Tuning an antibody Fv against a DUF7352 domain

This site asks a binder to handle several kinds of chemistry at once. On the DUF7352 domain-containing protein from Desulfogranum, leucines and aromatic rings lie among polar groups and acidic loops. Covering the greasy parts can also strip water from their polar neighbours, which then need new partners.

Target sequence: MKTIRKYHLQPNKHQTIKLPTGSRILGVDAKGEDTPVLWALVDPEKDTELKSLALYATGTELPDDPGHYLGSFQLFDGTLEFHAFEEQTLSTQE

Starting Fv: VH: QVHLVQSGSELKKPGASVKVSCKASGYGSTVWTFKWVRQAPGQGLEWMGWIFRFGGKIAYAQGFTGRFVFSLDTSVDTAFLEISSLKTEDTGIYYCATYAYPNDDWLRDDDGDIEVWGRGTLVTVSS VL: QSVLTQPPSASGTPGQSVNISCSGSSSNPGSNYTYWYQQLPGTAPKLLIYRNDMRDSGVPDRFSGSKSDTSASLAISGLRSEDEADYYCATFDKTLIQYLFGGGTKLTVL

The predicted pose of the binder on its target:
Amino acid sequence: MKTIRKYHLQPNKHQTIKLPTGSRILGVDAKGEDTPVLWALVDPEKDTELKSLALYATGTELPDDPGHYLGSFQLFDGTLEFHAFEEQTLSTQE
Amino acid sequence: QVHLVQSGSELKKPGASVKVSCKASGYGSTVWTFKWVRQAPGQGLEWMGWIFRFGGKIAYAQGFTGRFVFSLDTSVDTAFLEISSLKTEDTGIYYCATYAYPNDDWLRDDDGDIEVWGRGTLVTVSS
Amino acid sequence: QSVLTQPPSASGTPGQSVNISCSGSSSNPGSNYTYWYQQLPGTAPKLLIYRNDMRDSGVPDRFSGSKSDTSASLAISGLRSEDEADYYCATFDKTLIQYLFGGGTKLTVL
Repeated sequence: MKTIRKYHLQPNKHQTIKLPTGSRILGVDAKGEDTPVLWALVDPEKDTELKSLALYATGTELPDDPGHYLGSFQLFDGTLEFHAFEEQTLSTQE
Repeated sequence: QVHLVQSGSELKKPGASVKVSCKASGYGSTVWTFKWVRQAPGQGLEWMGWIFRFGGKIAYAQGFTGRFVFSLDTSVDTAFLEISSLKTEDTGIYYCATYAYPNDDWLRDDDGDIEVWGRGTLVTVSS
Repeated sequence: QSVLTQPPSASGTPGQSVNISCSGSSSNPGSNYTYWYQQLPGTAPKLLIYRNDMRDSGVPDRFSGSKSDTSASLAISGLRSEDEADYYCATFDKTLIQYLFGGGTKLTVL
């Protein structure tokens, strides 16, 4: 049985989260307390795996292949705007 | 759970400076913001402003844009409030606060305390 | 500058109900989230109510928050002597990117 879970995003450019295997990231959001979150469709009975994410502020330089786009969120009524990507496994694979 | 540990009381003379610390421990690297609140003796709570870890923004409330400086040392997850040219009117308790994250897994609807406060730092300015 | 006005004091007897008002404008609290804090003597403030009417974890259901177009209210039913404290409303002004506190209400339980 699948459900939707909410995960806290960390205040770091690059980060990982633990998601059940086969989870689908639905998007990102922020609430009025400046609490950035990620939503995922998960099967709670599956084992977890690490997913790599990156956050970029609007207007900053991104790598040529930043990964799969997850959406954006705003802090301070749009004063700070961030874009989230699901990365391929980075630096340790090759 | 995140905990905020503030530095000890300070006794200062007018014209001096003081630097108060607020260390986030227990998942301290997860906090996005540090909020600062002042309470003068026998008075209400007064919003001073906040500092953001990611994105570099500092927001000072009206009346706190001069002698008050917020800073952050991310290597030790510690926020600082520095007050220069101290006045007797600066006497009070200085609190830090942040949004609480009860765990580093998925967030449940009833995740416990939503906001965490330090115990406060008493700064006394007297001639 | 925006002002949130609370009565300076309120009182009641054990078992009664009390309401503490927080009056302002159509922006604060009207169009912005409201929060309520309890401060027991000699301690840091503790969040009771967030986002107008949501109780923080461990807050008894005899504490409730509400909001109208220009004001907010904290209701405390079944008063107990341990409820004697200072109570503050606050709003997050999303235009100023600042929190605003009310002046506080000293609740006495007689």

Binder residues carry H: (heavy chain) or L: (light chain), while unprefixed residues, such as histidine H8 and leucine L9, belong to the target. Numbering is sequential along each chain and follows no antibody scheme. All structures and binding effects here are computed rather than measured, and may be mistaken. Each trial is compared with the parent, the best design so far.

Trial 1. H:L107V shortens a CDR-H3 leucine that rests against K6 and H8 and shares a backbone-to-backbone hydrogen bond with K6. Scored against the target, the variant shows no change in predicted affinity, and the parent stays. Valine keeps all these contacts, probably because the hydrogen bond needs no particular side chain and the shorter one still reaches.

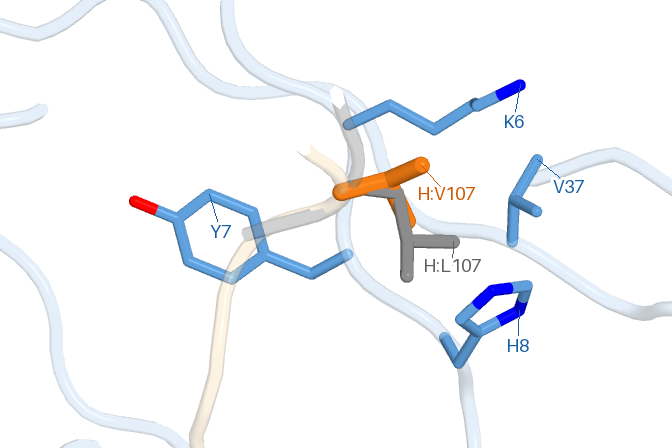
H:L107V beside target K6, Y7, H8 and V37, with the old side chain gray, the new one orange and target residues blue. Only one of the repeated predictions is pictured each time, with dashes for its possible hydrogen bonds; the text goes by what most predictions agree on, which may be fewer bonds.

Trial 2. H:W106F shrinks a CDR-H3 ring system that lies against R5 and Y7. The mutation is predicted to be affinity-neutral and is not kept. Phenylalanine meets the same residues, suggesting that one ring is enough here.

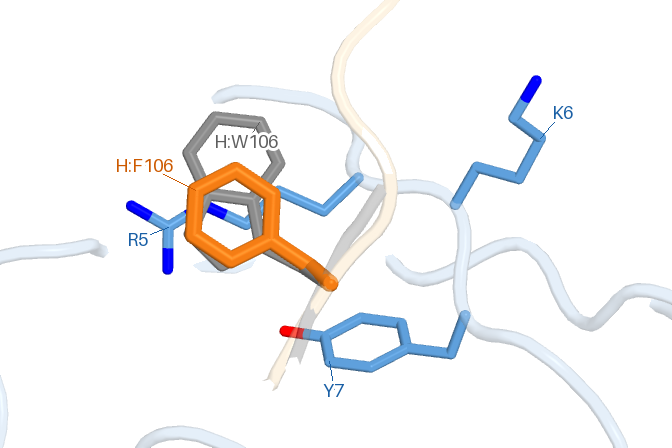
H:W106F with target R5, K6 and Y7.

Trial 3. H:F52W enlarges a CDR-H2 ring that contacts F76. Its modelled effect is to leave binding as it is, so the parent stands. Tryptophan retains F76 and adds E33, D34 and L75. The cost of covering two acidic residues may offset the extra packing.

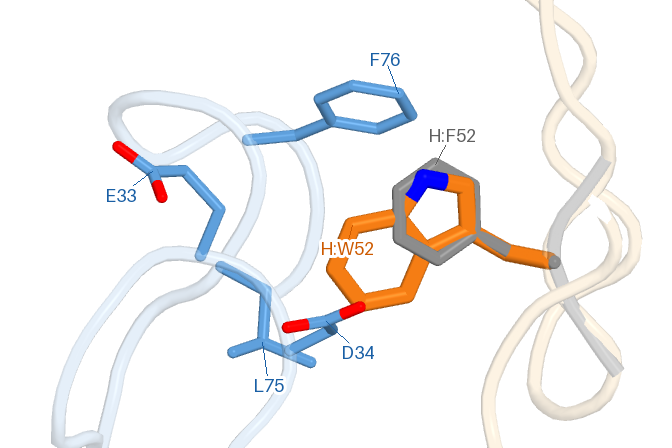
H:F52W with target E33, D34, L75 and F76.

Trial 4. L:I97L moves the branch point of a CDR-L3 side chain that also touches F76. Predicted binding is on par with that of the parent, which is retained. Leucine reaches T79 as well as F76, but the two isomers appear to do much the same job.

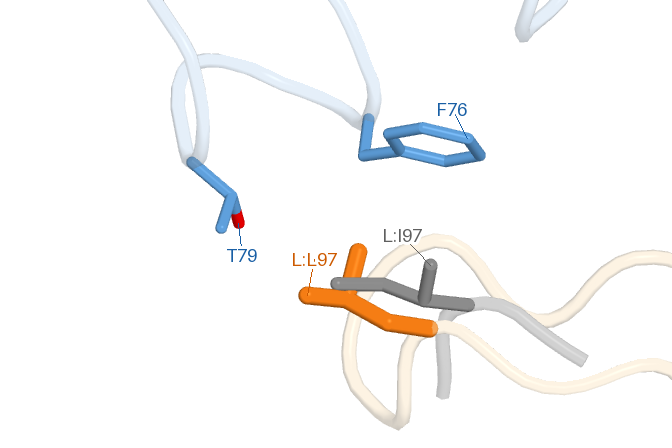
L:I97L with target F76 and T79.

Trial 5. H:F54K puts a flexible, charged chain in place of a CDR-H2 ring nestled among N12, K13, L55 and F82. The variant shows essentially no change in computed affinity and is set aside. Lysine touches only P11 and F82. Elsewhere, H:K35 gains a salt bridge with D34 and L:I97 reaches D77, which may compensate for the lost packing.

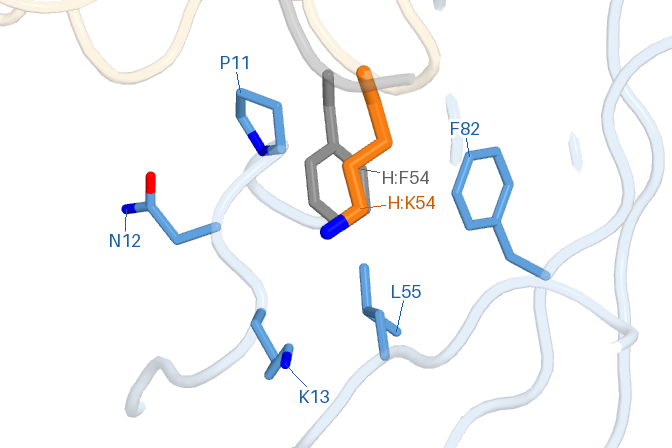
H:F54K with target P11, N12, K13, L55 and F82.

Trial 6. H:T30F replaces a small CDR-H1 residue that only grazes Q10 and P11. The prediction marks it as affinity-enhancing, and this variant becomes the parent. The ring lies along H8, L9 and Q10, plausibly burying surface that threonine leaves open. H:S29 also gains a hydrogen bond to Q10, while H:T33 meets F76 and H:Y99 meets E33.

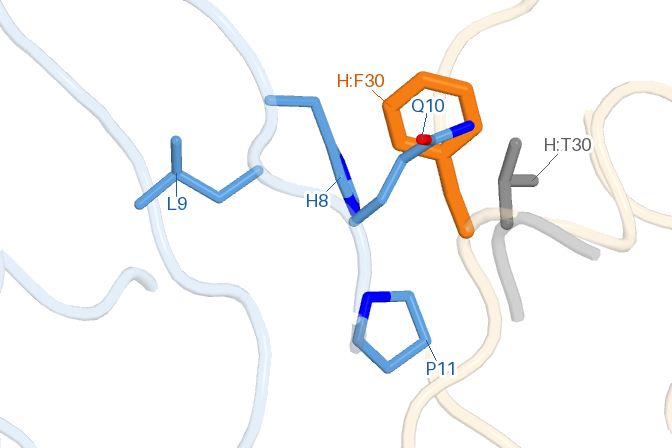
H:T30F with target H8, L9, Q10 and P11.

Trial 7. H:F54W + H:L107V enlarges the ring that now contacts P11, N12, K13, L55 and F82, and trims the leucine beside K6 and H8. Together they leave expected binding about where it is, and neither is carried forward. Both new residues keep the old partners, so the larger ring seems to find nothing extra. The H:S29 bond to Q10 and the H:T33 contact with F76 disappear.

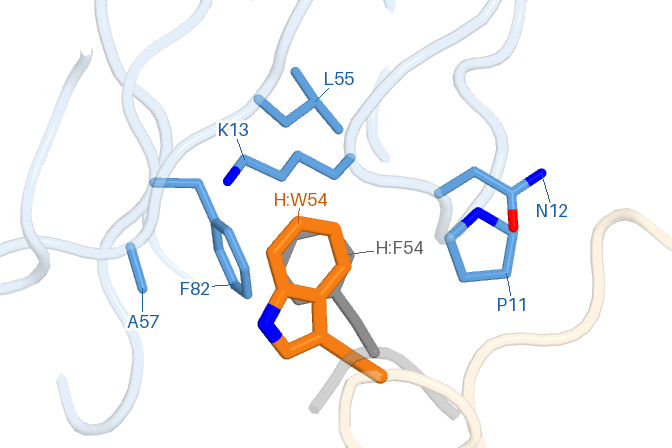
H:F54W with target P11, N12, K13, L55, A57 and F82.

Trial 8. H:Y101H changes a CDR-H3 tyrosine that leans on H8 and T35 and hydrogen-bonds to the D34 backbone. Predicted binding is better than that of the parent, so the mutation joins H:T30F. Histidine touches H8 and hydrogen-bonds to it, and a compact polar ring may suit that neighbour better. Changes nearby could also matter: H:F52 gains L75 and F82, and L:Y50 gains G32, while H:W32 loses F82 and H:Y99 loses D34.

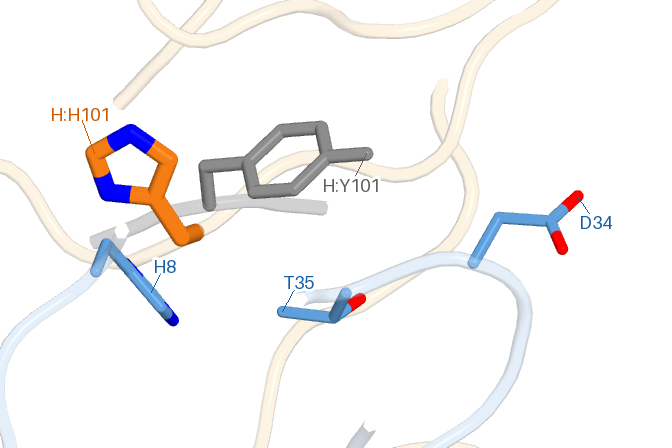
H:Y101H with target H8, D34 and T35.

Trial 9. H:F52L + H:Y99F replaces the CDR-H2 ring now touching L75, F76, L80 and F82, and removes the hydroxyl from a CDR-H3 tyrosine against G32 and E33. The variant shows a gain in predicted affinity, and both mutations enter the parent. H:L52 merely brushes L75, L80 and F82, while H:F99 sits against E33 and D34. H:P102 takes over packing against H8 from H:H101, and H:L107 loses its bond and packing with K6. These contacts do not explain the gain, and neither mutation can be credited alone.

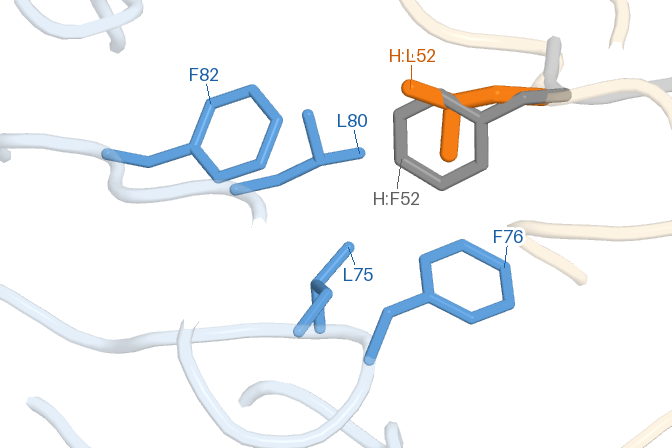
H:F52L with target L75, F76, L80 and F82.

Trial 10. H:F30L exchanges the CDR-H1 ring spanning H8, L9 and Q10 for an aliphatic side chain. It is predicted to be affinity-reducing and is dropped. Leucine reaches only H8, and the H:S29 bond to Q10 is lost. H:H101 regains packing with H8 and L:R51 bonds to the G32 backbone, but these apparently cannot replace the coverage of a broad ring.

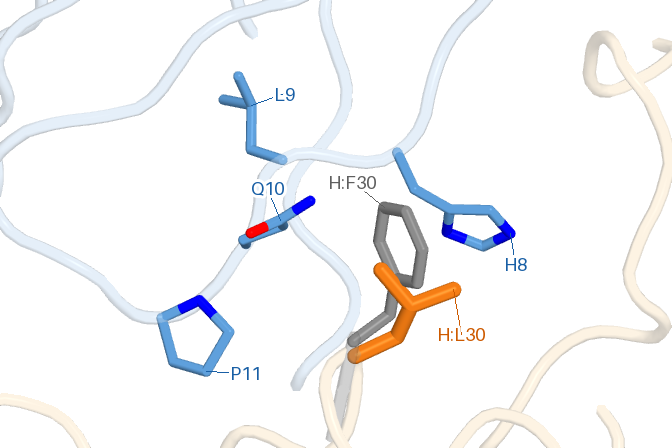
H:F30L with target H8, L9, Q10 and P11.

Trial 11. L:F92I replaces a CDR-L3 ring that rests on F76 and D77. Its computed effect is to weaken binding, so the parent stays. Isoleucine touches E33 instead, while H:H101 gains packing and a hydrogen bond with H8. The likely cost is the loss of aromatic contact with F76.

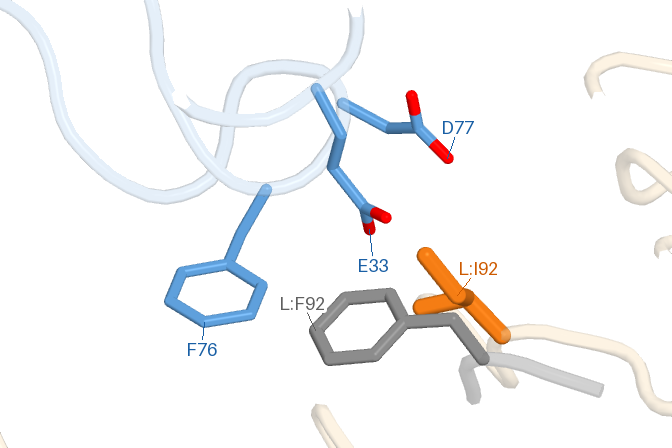
L:F92I with target E33, F76 and D77.

Trial 12. H:F30I + H:H101V introduces two beta-branched residues, replacing the ring along H8, L9 and Q10 and a histidine that now has a backbone hydrogen bond with H8. Predicted binding is far worse than that of the parent, and the pair is discarded. H:I30 keeps H8 and Q10 but misses L9, and H:V101 touches H8 and T35 without the hydrogen bond. H:S29 loses its bond to Q10, H:P102 loses H8 and L:F92 loses D77, although H:L107 recovers its hold on K6 and H8. A poorer fit from H8 to Q10 is plausible, but each mutation's share is unknown.

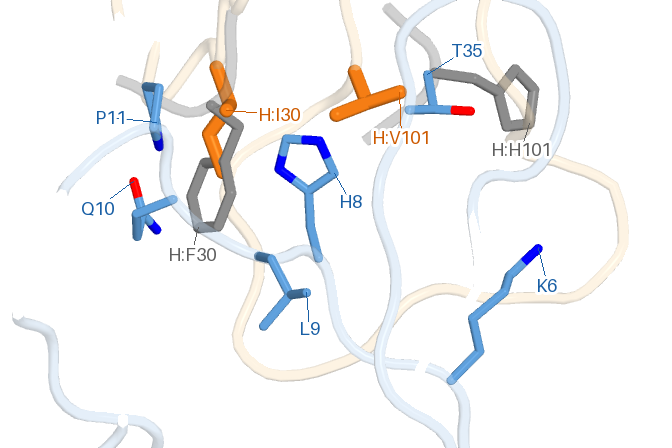
H:F30I + H:H101V with target K6, H8, L9, Q10, P11 and T35.

Trial 13. H:F54W, this time alone, enlarges the ring among P11, N12, K13, L55 and F82. The variant shows a loss in modelled affinity and is not kept. Tryptophan has the same partners, H:H101 replaces H:P102 against H8, and H:L107 regains K6. The contacts offer no clear cause. The contrast with trial 7 may reflect the changed parent or the absence of H:L107V.

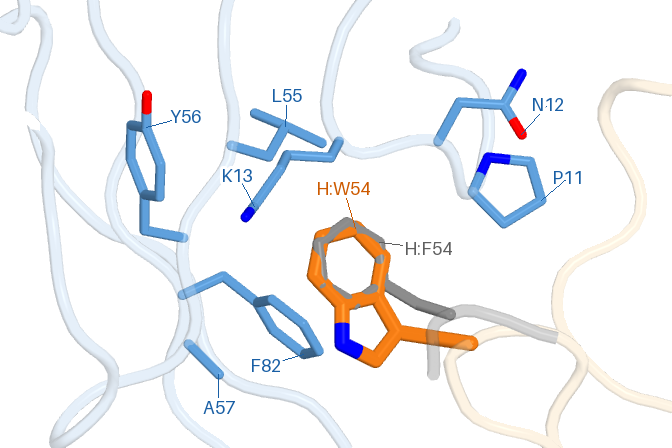
H:F54W with target P11, N12, K13, L55, Y56, A57 and F82.

Trial 14. H:L52A cuts back the CDR-H2 leucine that skims L75, L80 and F82. The prediction is affinity-reducing, and leucine stays. Alanine retains only a faint touch on L80, H:W50 gains T79 and L80, and H:P102 loses H8. Even a loosely fitting leucine may shield this hydrophobic patch in a way that a methyl group cannot.

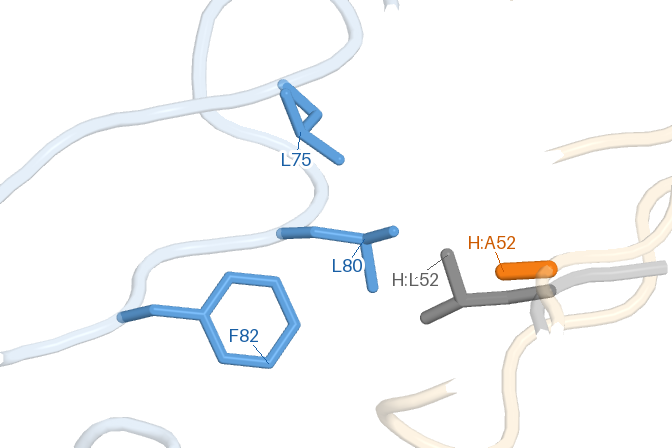
H:L52A with target L75, L80 and F82.

Trial 15. H:A100D adds a negative charge at a CDR-H3 position in slight contact with T35. Its predicted effect is to weaken binding sharply, and the parent is retained. Aspartate finds no stable target partner, L:F92 loses D77, and H:H101 gains packing with H8. An unpaired carboxylate is probably costly to remove from water, and the nearby E33 and D34 may repel it.

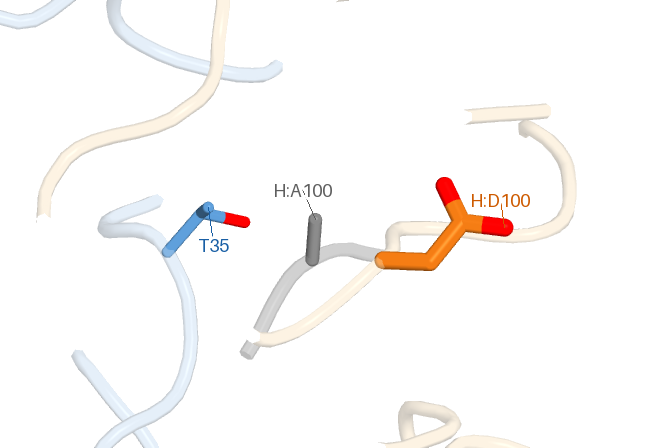
H:A100D with target T35.

The best design overall is the one from trial 9, carrying H:T30F + H:F52L + H:Y99F + H:Y101H. It is predicted to bind far better than the starting Fv, and its interface is modelled with confidence.

Final Fv: VH: QVHLVQSGSELKKPGASVKVSCKASGYGSFVWTFKWVRQAPGQGLEWMGWILRFGGKIAYAQGFTGRFVFSLDTSVDTAFLEISSLKTEDTGIYYCATFAHPNDDWLRDDDGDIEVWGRGTLVTVSS VL: QSVLTQPPSASGTPGQSVNISCSGSSSNPGSNYTYWYQQLPGTAPKLLIYRNDMRDSGVPDRFSGSKSDTSASLAISGLRSEDEADYYCATFDKTLIQYLFGGGTKLTVL

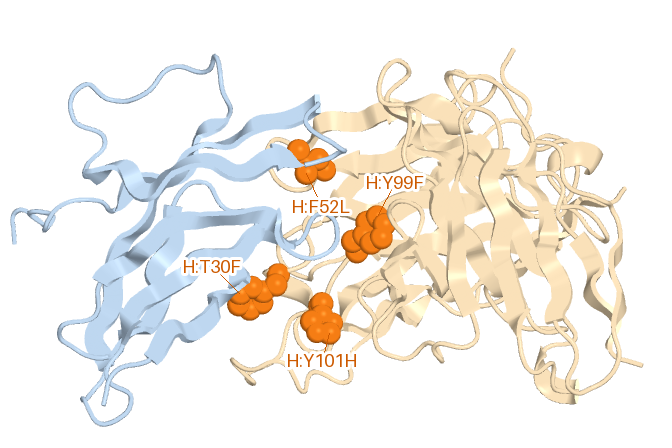
The whole final complex, with the target pale blue, the binder pale orange and side chains that differ from the start as orange spheres.

The predictions favor aromatic coverage of the target from H8 to P11. Phenylalanine at H:30 does better than threonine or leucine. Nearby, H:W32 bonds to the L9 backbone and reaches P36, L55, F73 and L75, so it looks central, although no trial tests it. At H:101, beside H8, histidine is preferred to tyrosine.

Around F76, the models favor a ring at L:92 and a hydrophobic side chain larger than alanine at H:52. The gain from leucine there is seen only together with phenylalanine at H:99. Acidic E33 is met by a hydrogen bond from L:Y35 and a salt bridge from L:R51, both untested. Conservative changes at H:106, H:107 and L:97 are tolerated in the parents tried, as is lysine at H:54.

The predictions argue against aspartate at H:100, isoleucine at H:30 paired with valine at H:101, and tryptophan at H:54 in the final design.